# Engineering an antibody Fv against the ribonuclease P protein component

The target was the ribonuclease P protein component from Enterobacterales: MINLAFPRKLRLLTSNDFRSVFKNHHQFGGMQDIIIISRLNTLGHPRLGFTIAKKYIKKAHERNRIKRLIRESFRLKQHNLLTMDFIVFTKKDFTQINNHTIIEILDKVWNDHYRR

The starting Fv, numbered sequentially along each chain, was: VH: QVQLVQSGAEVKKPGASVKVSCKASGYTFRDYGIEWVRQAPRQGLEWMGEIILKVGLIRLNQKFKDRVTMTRDTSTSTVYMELSSLRSEDTAVYYCARIGPGGSVSYWGQGTLVTVSS VL: DIVMTQTPLSLSVTPGQPASISCRSSQSLPEIFGITLLYWYLHKPGQPPQLLIYEASKRGSGVPDRFSGSGSGTDFTLKISRVEAEDVGVYYCMQSLLGPRTFGGGTKVEIK

The two are predicted to dock like this:
């Protein structure tokens, strides 16, 4: 049985974790509106962190929508991803973009980070 | 002491390929990526791509995606960049670099002049 | 691609006088956890580029304190408080937020 849960071990938890990834990143692209920053880890599995700035997405329910889409896309792909720590963030308002389009962007972003 | 040493200058004809080597020393080769940057005469710096050595992940500037190949040889701590279908505008100095994560330093090779002329 | 636009294209500076170089990005380079992925390099003829400023405002190792970086969003500045003869060369800003990494067009600094 393949486990697709999103437990704490798959999450970046501390500000030091986030700063370490950002300082030591291997940038793997992202679309103009959704950016991914990554760093190799030694954990044998990927981890996800994200930050959705209030200045770009004012309403909490919209931030939660974007967060949910990021988590879901990562959760479903976790076993195919390189063993890296990932930070996903936005620098633009996504309230005018539907879920399907955001998922397509995320799928393309994750595809560059698959195991081979 | 970190050092990146590149292969020597080359003269090529249009349509040929060139393969530039970059030998690393003074650090654990697999723990870092190597990037390639070029500068044509009287032009600025242009990023060509990178290879993340531990996982073999290659990221290319889309401008070059069909013409650039990057490979590695862990046994000699050497990275290679091959540019094919050369044109006169590919005449440039090609640098390999370890542009450090978190880094207060960057390490660059000495540069390799590639001249494309008929 | 993120376009980095530098001004001026060249500076002629009397030794000991200040210099200021501007870099504008076509897209915002956000600060996240105090980190902005904006860099400054000095490229002297016959030498490889050398790092001056990382994370928009931090001096690289061995870089004199006469160099300082500042800015946020789309607007960044490199300042040299007192230009010296060894500072001659072409200065480049570079963003590392999105691939491809992109450099500004360069600012040539000369002593007059």
């Amino acid at each position: 049985m393949i486990n697709l849960a999103f437990p704490r071990k798959l999450r970046l938890l501390t500000s030091n974790d986030f700063r370490s990834v950002f300082k030591n990143h291997h940038q793997f692209g992202g679309m103009q509106d959704i950016i991914i920053i990554s760093r190799l880890n030694t954990l044998g599995h990927p981890r996800l962190g994200f930050t959705i700035a209030k200045k770009y997405i004012k309403k909490a329910h919209e931030r939660n929508r974007i967060k949910r889409l990021i988590r879901e896309s990562f959760r479903l792909k976790q076993h195919n991803l390189l063993t890296m720590d990932f930070i996903v963030f936005t620098k633009k308002d996504f309230t005018q973009i539907n879920n399907h389009t955001i998922i397509e962007i995320l799928d393309k972003v994750w595809n560059d980070h698959y195991r081979r | 002491q970190v050092q990146l040493v590149q292969s020597g200058a080359e003269v090529k004809k249009p349509g040929a390929s060139v393969k530039v080597s970059c030998k690393a020393s003074g650090y654990t080769f697999r723990d870092y990526g190597i990037e390639w940057v070029r500068q044509a005469p009287r032009q600025g710096l242009e990023w060509m791509g990178e290879i993340i050595l531990k996982v073999g992940l290659i990221r290319l500037n889309q401008k070059f995606k069909d013409r650039v190949t990057m490979t590695r040889d862990t046994s000699t701590s050497t990275v290679y960049m091959e540019l094919s279908s050369l044109r006169s505008e590919d005449t440039a100095v090609y640098y390999c670099a370890r542009i450090g994560p978190g880094g207060s330093v960057s390490y660059w090779g000495q540069g390799t002049l590639v001249t494309v002329s008929s | 691609d993120i376009v980095m636009t530098q001004t001026p294209l060249s500076l002629s500076v009397t030794p000991g006088q200040p210099a200021s170089i501007s870099c504008r990005s076509s897209q915002s380079l956000p600060e996240i956890f105090g980190i902005t992925l904006l860099y400054w390099y000095l490229h002297k003829p016959g030498q490889p580029p050398q790092l001056l400023i990382y994370e928009a405002s931090k001096r690289g190792s061995g870089v004199p304190d006469r160099f300082s970086g500042s800015g946020s969003g789309t607007d960044f500045t490199l300042k040299i408080s007192r230009v010296e003869a060894e500072d001659v060369g072409v200065y480049y800003c570079m963003q590392s937020l999105l691939g491809p990494r992109t450099f500004g067009g360069g600012t040539k600094v000369e002593i007059k």

All structures and effects of sequence changes were inferred by computational prediction, not measured.

## 1. Heavy-chain G103S

With heavy-chain G103S, predicted engagement with the target intensified. In CDR-H3, Gly103 had made no consistent contact, and serine only grazed target Asn24. Nearby, heavy-chain Pro101 settled against target His25, while heavy-chain Gly102 lost its backbone hydrogen bond to target Asn24. Serine is less flexible than glycine, so it may have helped by favoring a different loop shape. This mutant became the current lead.

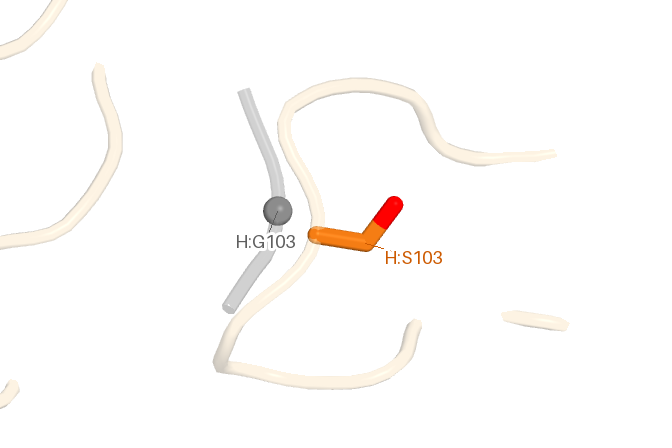
Heavy-chain G103S, with the old side chain gray and the new orange; target residues, blue in close-ups, are too distant to appear here. These views use one predicted model apiece and draw its polar contacts as dashes; some don't hold up in repeat predictions, and the text doesn't count them.

## 2. Heavy-chain K54F

According to the structural model, heavy-chain K54F left binding essentially unaffected. Lys54 in CDR-H2 had rested against target Leu40, whereas phenylalanine only brushed it. A more hydrophobic side chain offers little unless it is buried, which may explain the result. The current lead kept lysine.

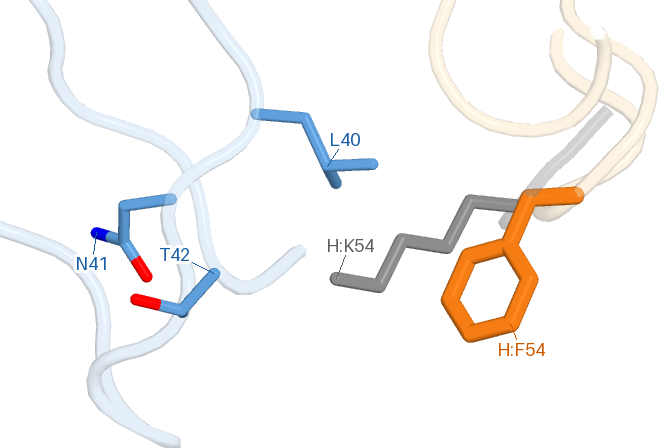
Heavy-chain K54F beside target Leu40, Asn41 and Thr42.

## 3. Heavy-chain G102A

The heavy-chain G102A mutant was predicted to perform on par with the current lead. Gly102 in CDR-H3 had shared a backbone-to-backbone hydrogen bond with target Lys23, while alanine merely skimmed target Asn24. Light-chain Ser96 also lost its backbone bond to target His25. Neither bond appeared indispensable here, and the substitution was not kept.

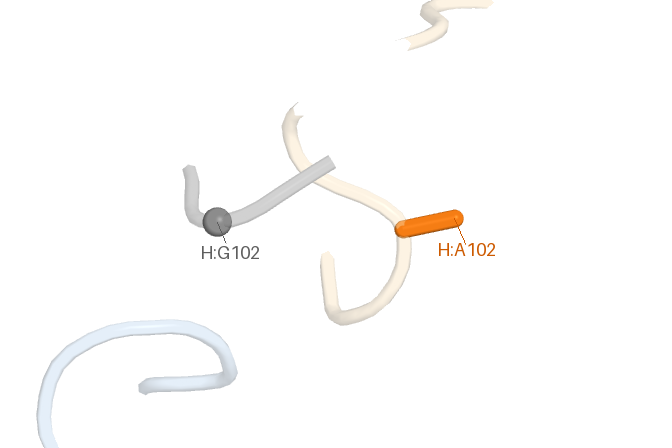
Heavy-chain G102A, with the old binder laid onto the new pose and no target residue near enough to draw.

## 4. Light-chain G99Y+R101E

When introduced together, light-chain G99Y+R101E severely impaired predicted binding. In CDR-L3, Gly99 had lightly touched target Gln27 and Phe28, as Arg101 had target His25. The mutant could not be placed reliably on the target. Crowding by tyrosine and the charge reversal were both plausible causes, but could not be separated. Both substitutions were discarded.

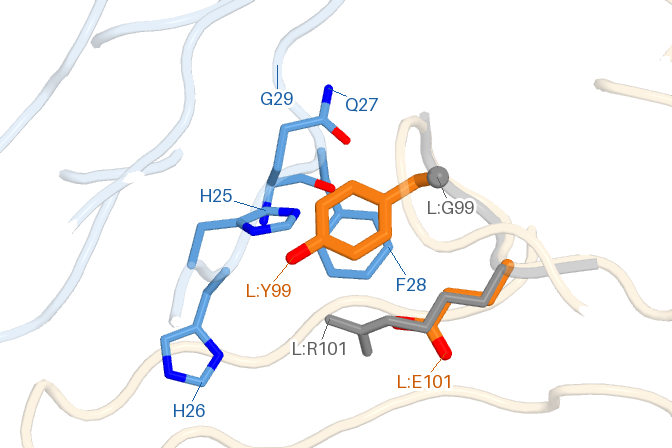
Light-chain G99Y+R101E laid onto the earlier design's pose, beside target His25 through Gly29.

## 5. Heavy-chain P101M

With heavy-chain P101M introduced, computed affinity held steady. Proline and methionine both lay against target His25, suggesting that either nonpolar side chain could serve at this CDR-H3 position and that the rigid ring was dispensable. The current lead was unchanged.

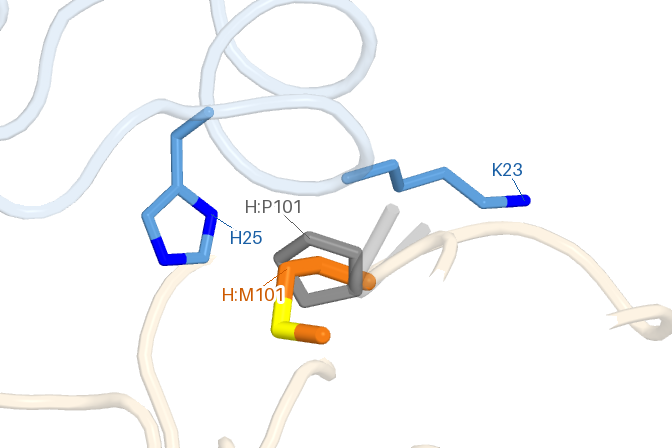
Heavy-chain P101M with target Lys23 and His25.

## 6. Light-chain F33L

The light-chain F33L mutant's predicted engagement faded sharply. Phe33 in CDR-L1 had nestled among target Phe18, Arg19, Phe22, Thr51 and Ile87, with its backbone hydrogen-bonded to Arg19. Leucine yielded no dependable arrangement of the complex, so no new contacts could explain the loss. Since it is also hydrophobic, its particular shape may have suited this largely nonpolar patch poorly. It was not adopted.

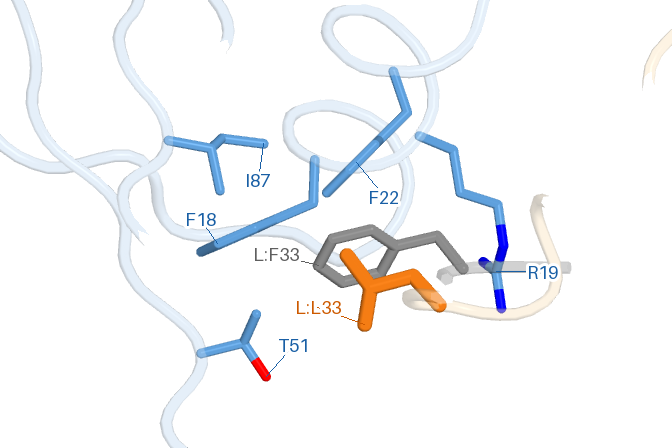
Light-chain F33L among target Phe18, Arg19, Phe22, Thr51 and Ile87.

## 7. Light-chain S28G

In the model, light-chain S28G left binding about the same. Ser28 in CDR-L1 had only just reached target Lys91, and glycine bonded to it through the backbone, which requires no side chain. Light-chain Arg101 gained a hydrogen bond to the backbone of target His25. Target Lys23 lost its packing with light-chain Ile35 but escaped the like charge of light-chain Lys58. These shifts may have cancelled out, and serine stayed.

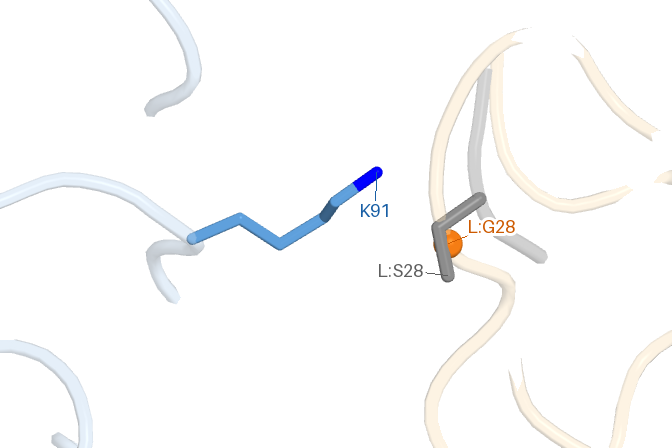
Light-chain S28G next to target Lys91.

## 8. Light-chain F33I

The light-chain F33I mutant was predicted to perform better than the current lead. Isoleucine preserved phenylalanine's packing with target Phe18, Phe22 and Thr51, though not its contacts with Arg19 and Ile87. Elsewhere, heavy-chain Tyr32 met target Asn24, heavy-chain Ile52 met target Phe28, and heavy-chain Glu50 hydrogen-bonded to target His26, while some contacts with target Lys23 and His25 disappeared.

Isoleucine branches closer to the backbone than its isomer leucine, and that shape may have let the whole Fv seat more favorably. This mutant became the current lead.

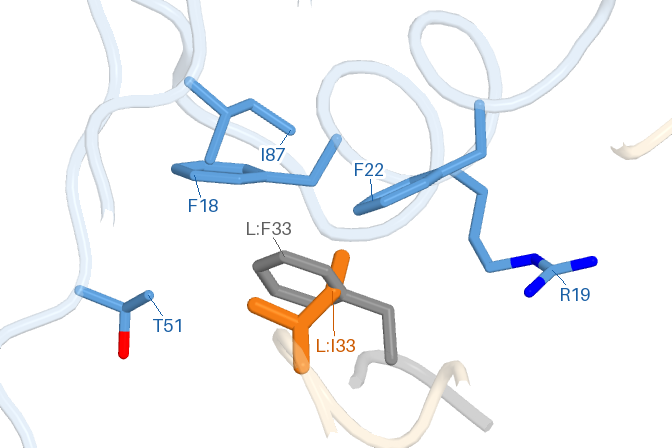
Light-chain F33I among target Phe18, Arg19, Phe22, Thr51 and Ile87.

## 9. Light-chain S28Q+E31W

In this binder, light-chain S28Q+E31W greatly impaired modelled binding. Within CDR-L1, the Ser28 backbone had by now bonded to target Lys91, and Glu31 had grazed target Phe89. No credible complex emerged for the mutant. The larger side chains may have crowded the loop, although neither could be blamed individually. The pair was dropped.

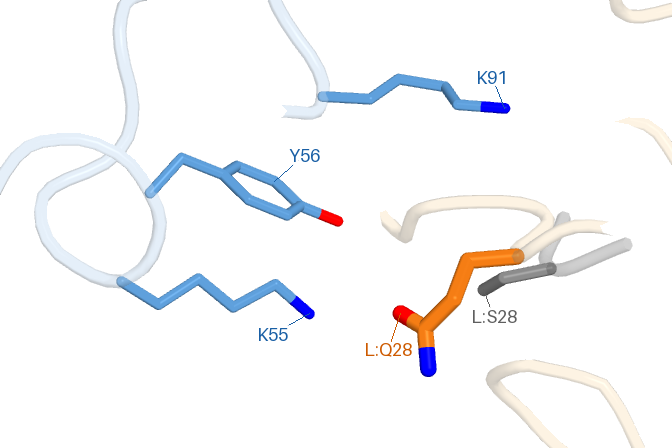
Light-chain S28Q with target Lys55, Tyr56 and Lys91.

## 10. Heavy-chain I99T + light-chain E55Q

With heavy-chain I99T + light-chain E55Q introduced, predicted affinity rose. In CDR-H3, Ile99 had lacked a stable contact, whereas the smaller, polar threonine sat against target Asn24. In CDR-L2, Glu55 had brushed target Phe22, whereas glutamine hydrogen-bonded to its backbone. An amide can donate a hydrogen bond to a carbonyl, which a charged carboxylate cannot.

Heavy-chain Gly102 and Ser103 also gained bonds to the target backbone at Lys23, and Ser103 at Phe22, while heavy-chain bonds to target Asn24, His26 and Asn41 were lost. Better pairing with the target backbone may explain the gain, but neither substitution was tested alone. Both entered the current lead.

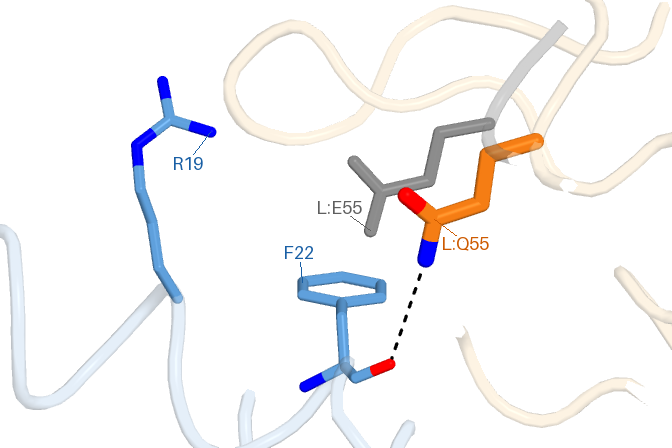
Light-chain E55Q with target Arg19 and Phe22.

## 11. Heavy-chain V55A

The heavy-chain V55A mutant's engagement was predicted to remain steady. This CDR-H2 residue traded packing with target Leu82 for packing with target Leu40. Heavy-chain Trp47 gained contact with target Phe28, and heavy-chain Glu50 lost a bond to the backbone of target Gln27. One nonpolar contact apparently compensated for another, and valine was retained.

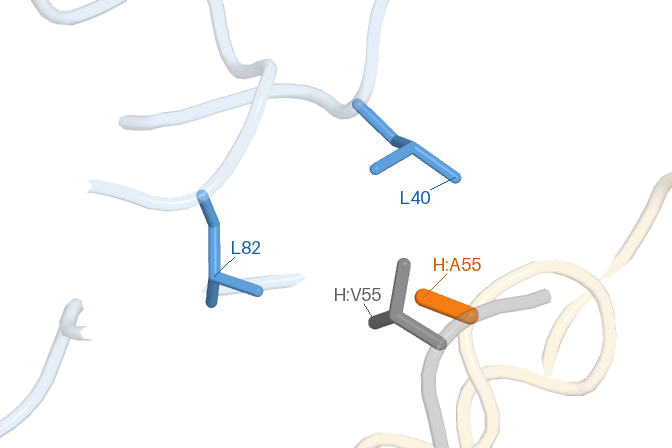
Heavy-chain V55A with target Leu40 and Leu82.

## 12. Heavy-chain P101A + light-chain L98W

According to the model, heavy-chain P101A + light-chain L98W decreased binding substantially. Alanine lost proline's faint contact with target Lys23. In CDR-L3, Leu98 had skimmed target Gln27, Gly29, Gly30 and Ile35, while tryptophan pressed against target Gln32 and Ile35. Heavy-chain Val55 reached target Leu40, but light-chain Gln55 lost its bond to target Phe22. The bulky ring or the altered CDR-H3 may have shifted the interface, and neither substitution was kept.

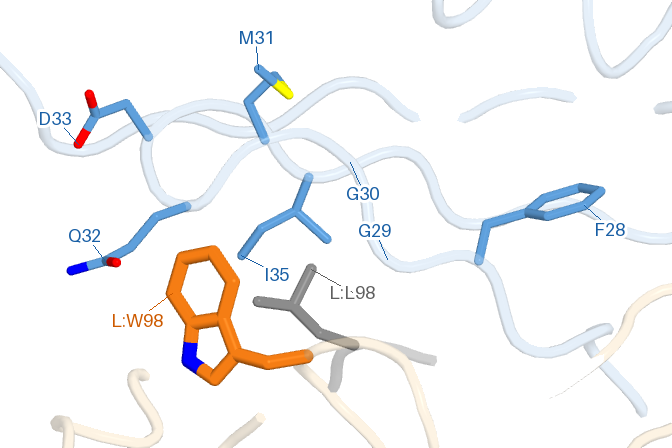
Light-chain L98W with target Phe28 through Asp33 and Ile35.

## 13. Heavy-chain T99I + light-chain G99I

The heavy-chain T99I + light-chain G99I mutant was predicted to perform worse than the current lead. Light-chain Ile99 packed against target Phe28, which glycine had hardly touched. However, the restored heavy-chain isoleucine lost threonine's contact with target Asn24. Heavy-chain Ser103 lost its hold on target Phe22 and Asn24, as did heavy-chain Glu50 on target Gln27. The new packing apparently did not repay these losses, whichever substitution caused them. The mutant was set aside.

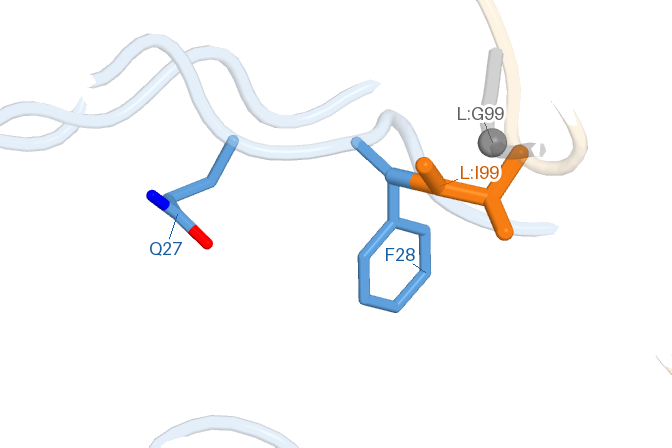
Light-chain G99I beside target Gln27 and Phe28.

## 14. Light-chain L37N

When introduced, light-chain L37N strongly impaired predicted binding. Leu37 in CDR-L1 had lain against the rings of target Phe22 and His25, whereas asparagine met target Phe28. Heavy-chain contacts moved too: Ile52 went from target His26 to Gln27, and Ser103 from the backbone of target Phe22 to that of His26. Replacing a hydrophobic support with a polar amide seemingly let the Fv slip along the target. Leucine stayed.

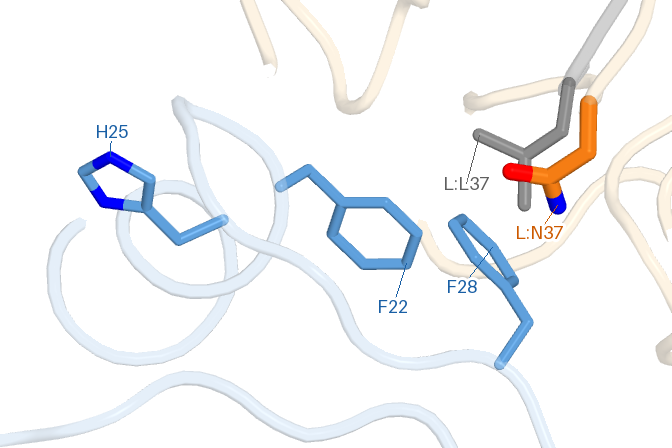
Light-chain L37N with target Phe22, His25 and Phe28.

## 15. Light-chain I32Y+S96N

With light-chain I32Y+S96N introduced, computed affinity fell steeply. Ile32 in CDR-L1 had packed against target Phe22 and Phe89, and Ser96 in CDR-L3 had grazed target His25 and Gln27. The mutant's position on the target was too uncertain to interpret. Either larger side chain might have fitted poorly, and both were rejected.

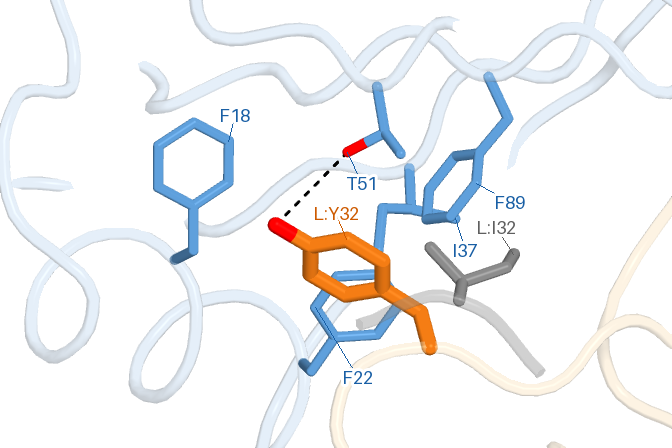
Light-chain I32Y among target Phe18, Phe22, Ile37, Thr51 and Phe89.

## 16. Heavy-chain G102D

The heavy-chain G102D mutant's predicted engagement faded. Glycine's backbone bond to target Lys23 gave way to one with target His26. Heavy-chain Val55 gained target Leu40, but heavy-chain Glu50, heavy-chain Ser103 and light-chain Leu37 lost contacts with target Gln27, Asn24 and His25, respectively. Because an earlier lead had tolerated alanine here, aspartate's size or charge was a likelier cause than the loss of glycine itself. It was not carried forward.

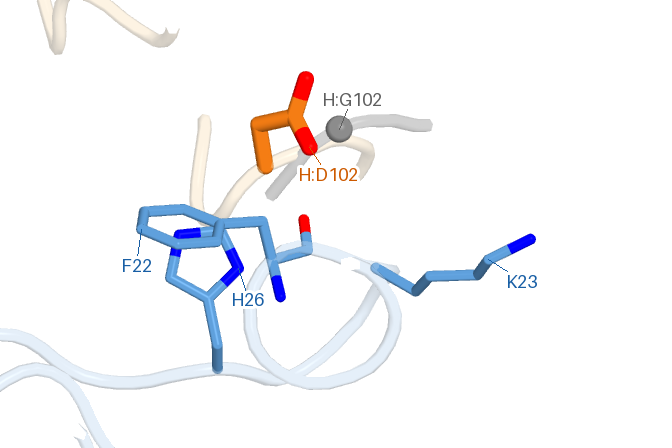
Heavy-chain G102D with target Phe22, Lys23 and His26.

## 17. Heavy-chain Y32H + light-chain L97G

In the structural model, heavy-chain Y32H + light-chain L97G greatly decreased binding. Tyr32 in CDR-H1 had leaned on target Asn24, but histidine found no lasting partner. Leu97 in CDR-L3 had packed against target Ile35, but glycine only skimmed target Phe28, Ile35 and Phe89. Light-chain Leu98 reached target Lys91, yet heavy-chain Glu50 and Ser103 lost bonds to the target backbone. Either smaller residue may have undermined this network, and neither was adopted.

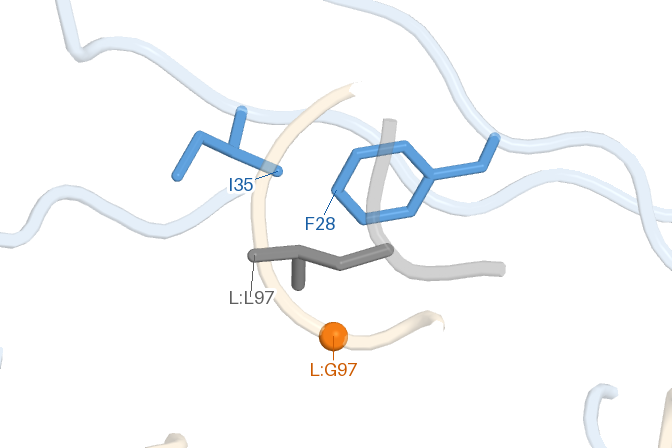
Light-chain L97G with target Phe28 and Ile35.

## The final design and what the target favors

The best design combined heavy-chain I99T+G103S with light-chain F33I+E55Q: VH: QVQLVQSGAEVKKPGASVKVSCKASGYTFRDYGIEWVRQAPRQGLEWMGEIILKVGLIRLNQKFKDRVTMTRDTSTSTVYMELSSLRSEDTAVYYCARTGPGSSVSYWGQGTLVTVSS VL: DIVMTQTPLSLSVTPGQPASISCRSSQSLPEIIGITLLYWYLHKPGQPPQLLIYQASKRGSGVPDRFSGSGSGTDFTLKISRVEAEDVGVYYCMQSLLGPRTFGGGTKVEIK

It was predicted to bind far better than the starting Fv, with moderate confidence in the modelled interface.

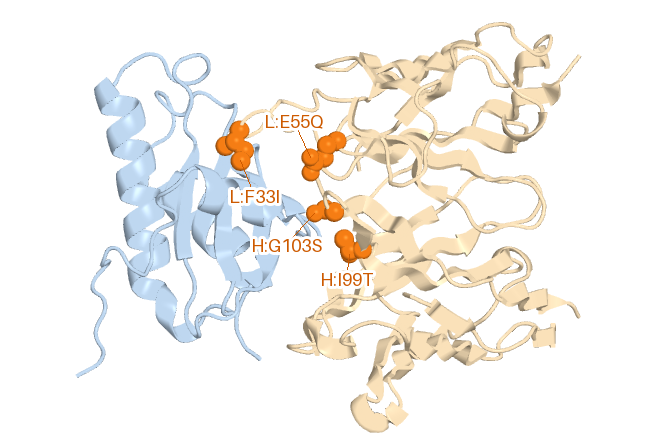
The final complex, with the target pale blue, the binder pale orange and side chains that differ from the start as orange spheres.

The predictions favored closely fitting hydrophobic side chains over target Phe18, Phe22 and Phe89, supplied by light-chain Pro30, Ile32, Ile33, Ile35 and Leu37. Shape mattered at light-chain position 33, where isoleucine surpassed phenylalanine and leucine fared far worse. Light-chain Leu97 covered target Ile35, while CDR-H2 covered target Leu40 and Leu82 and tolerated the changes tried at heavy-chain positions 54 and 55.

Along target Phe22 to Gln27, the predictions favored hydrogen bonds to the backbone, made by heavy-chain Glu50, Gly102 and Ser103 and light-chain Gln55. Small, uncharged residues suited heavy-chain positions 102 and 103, with heavy-chain Tyr32 and Thr99 packed against target Asn24.

They disfavored polar asparagine at light-chain position 37 and charged aspartate at heavy-chain position 102. Paired substitutions also argued, less conclusively, against enlarging residues in CDR-L1 and CDR-L3 or trimming heavy-chain Tyr32 and light-chain Leu97. Extra packing was not favored when it came at the expense of the lead's hydrogen bond network around target Phe22.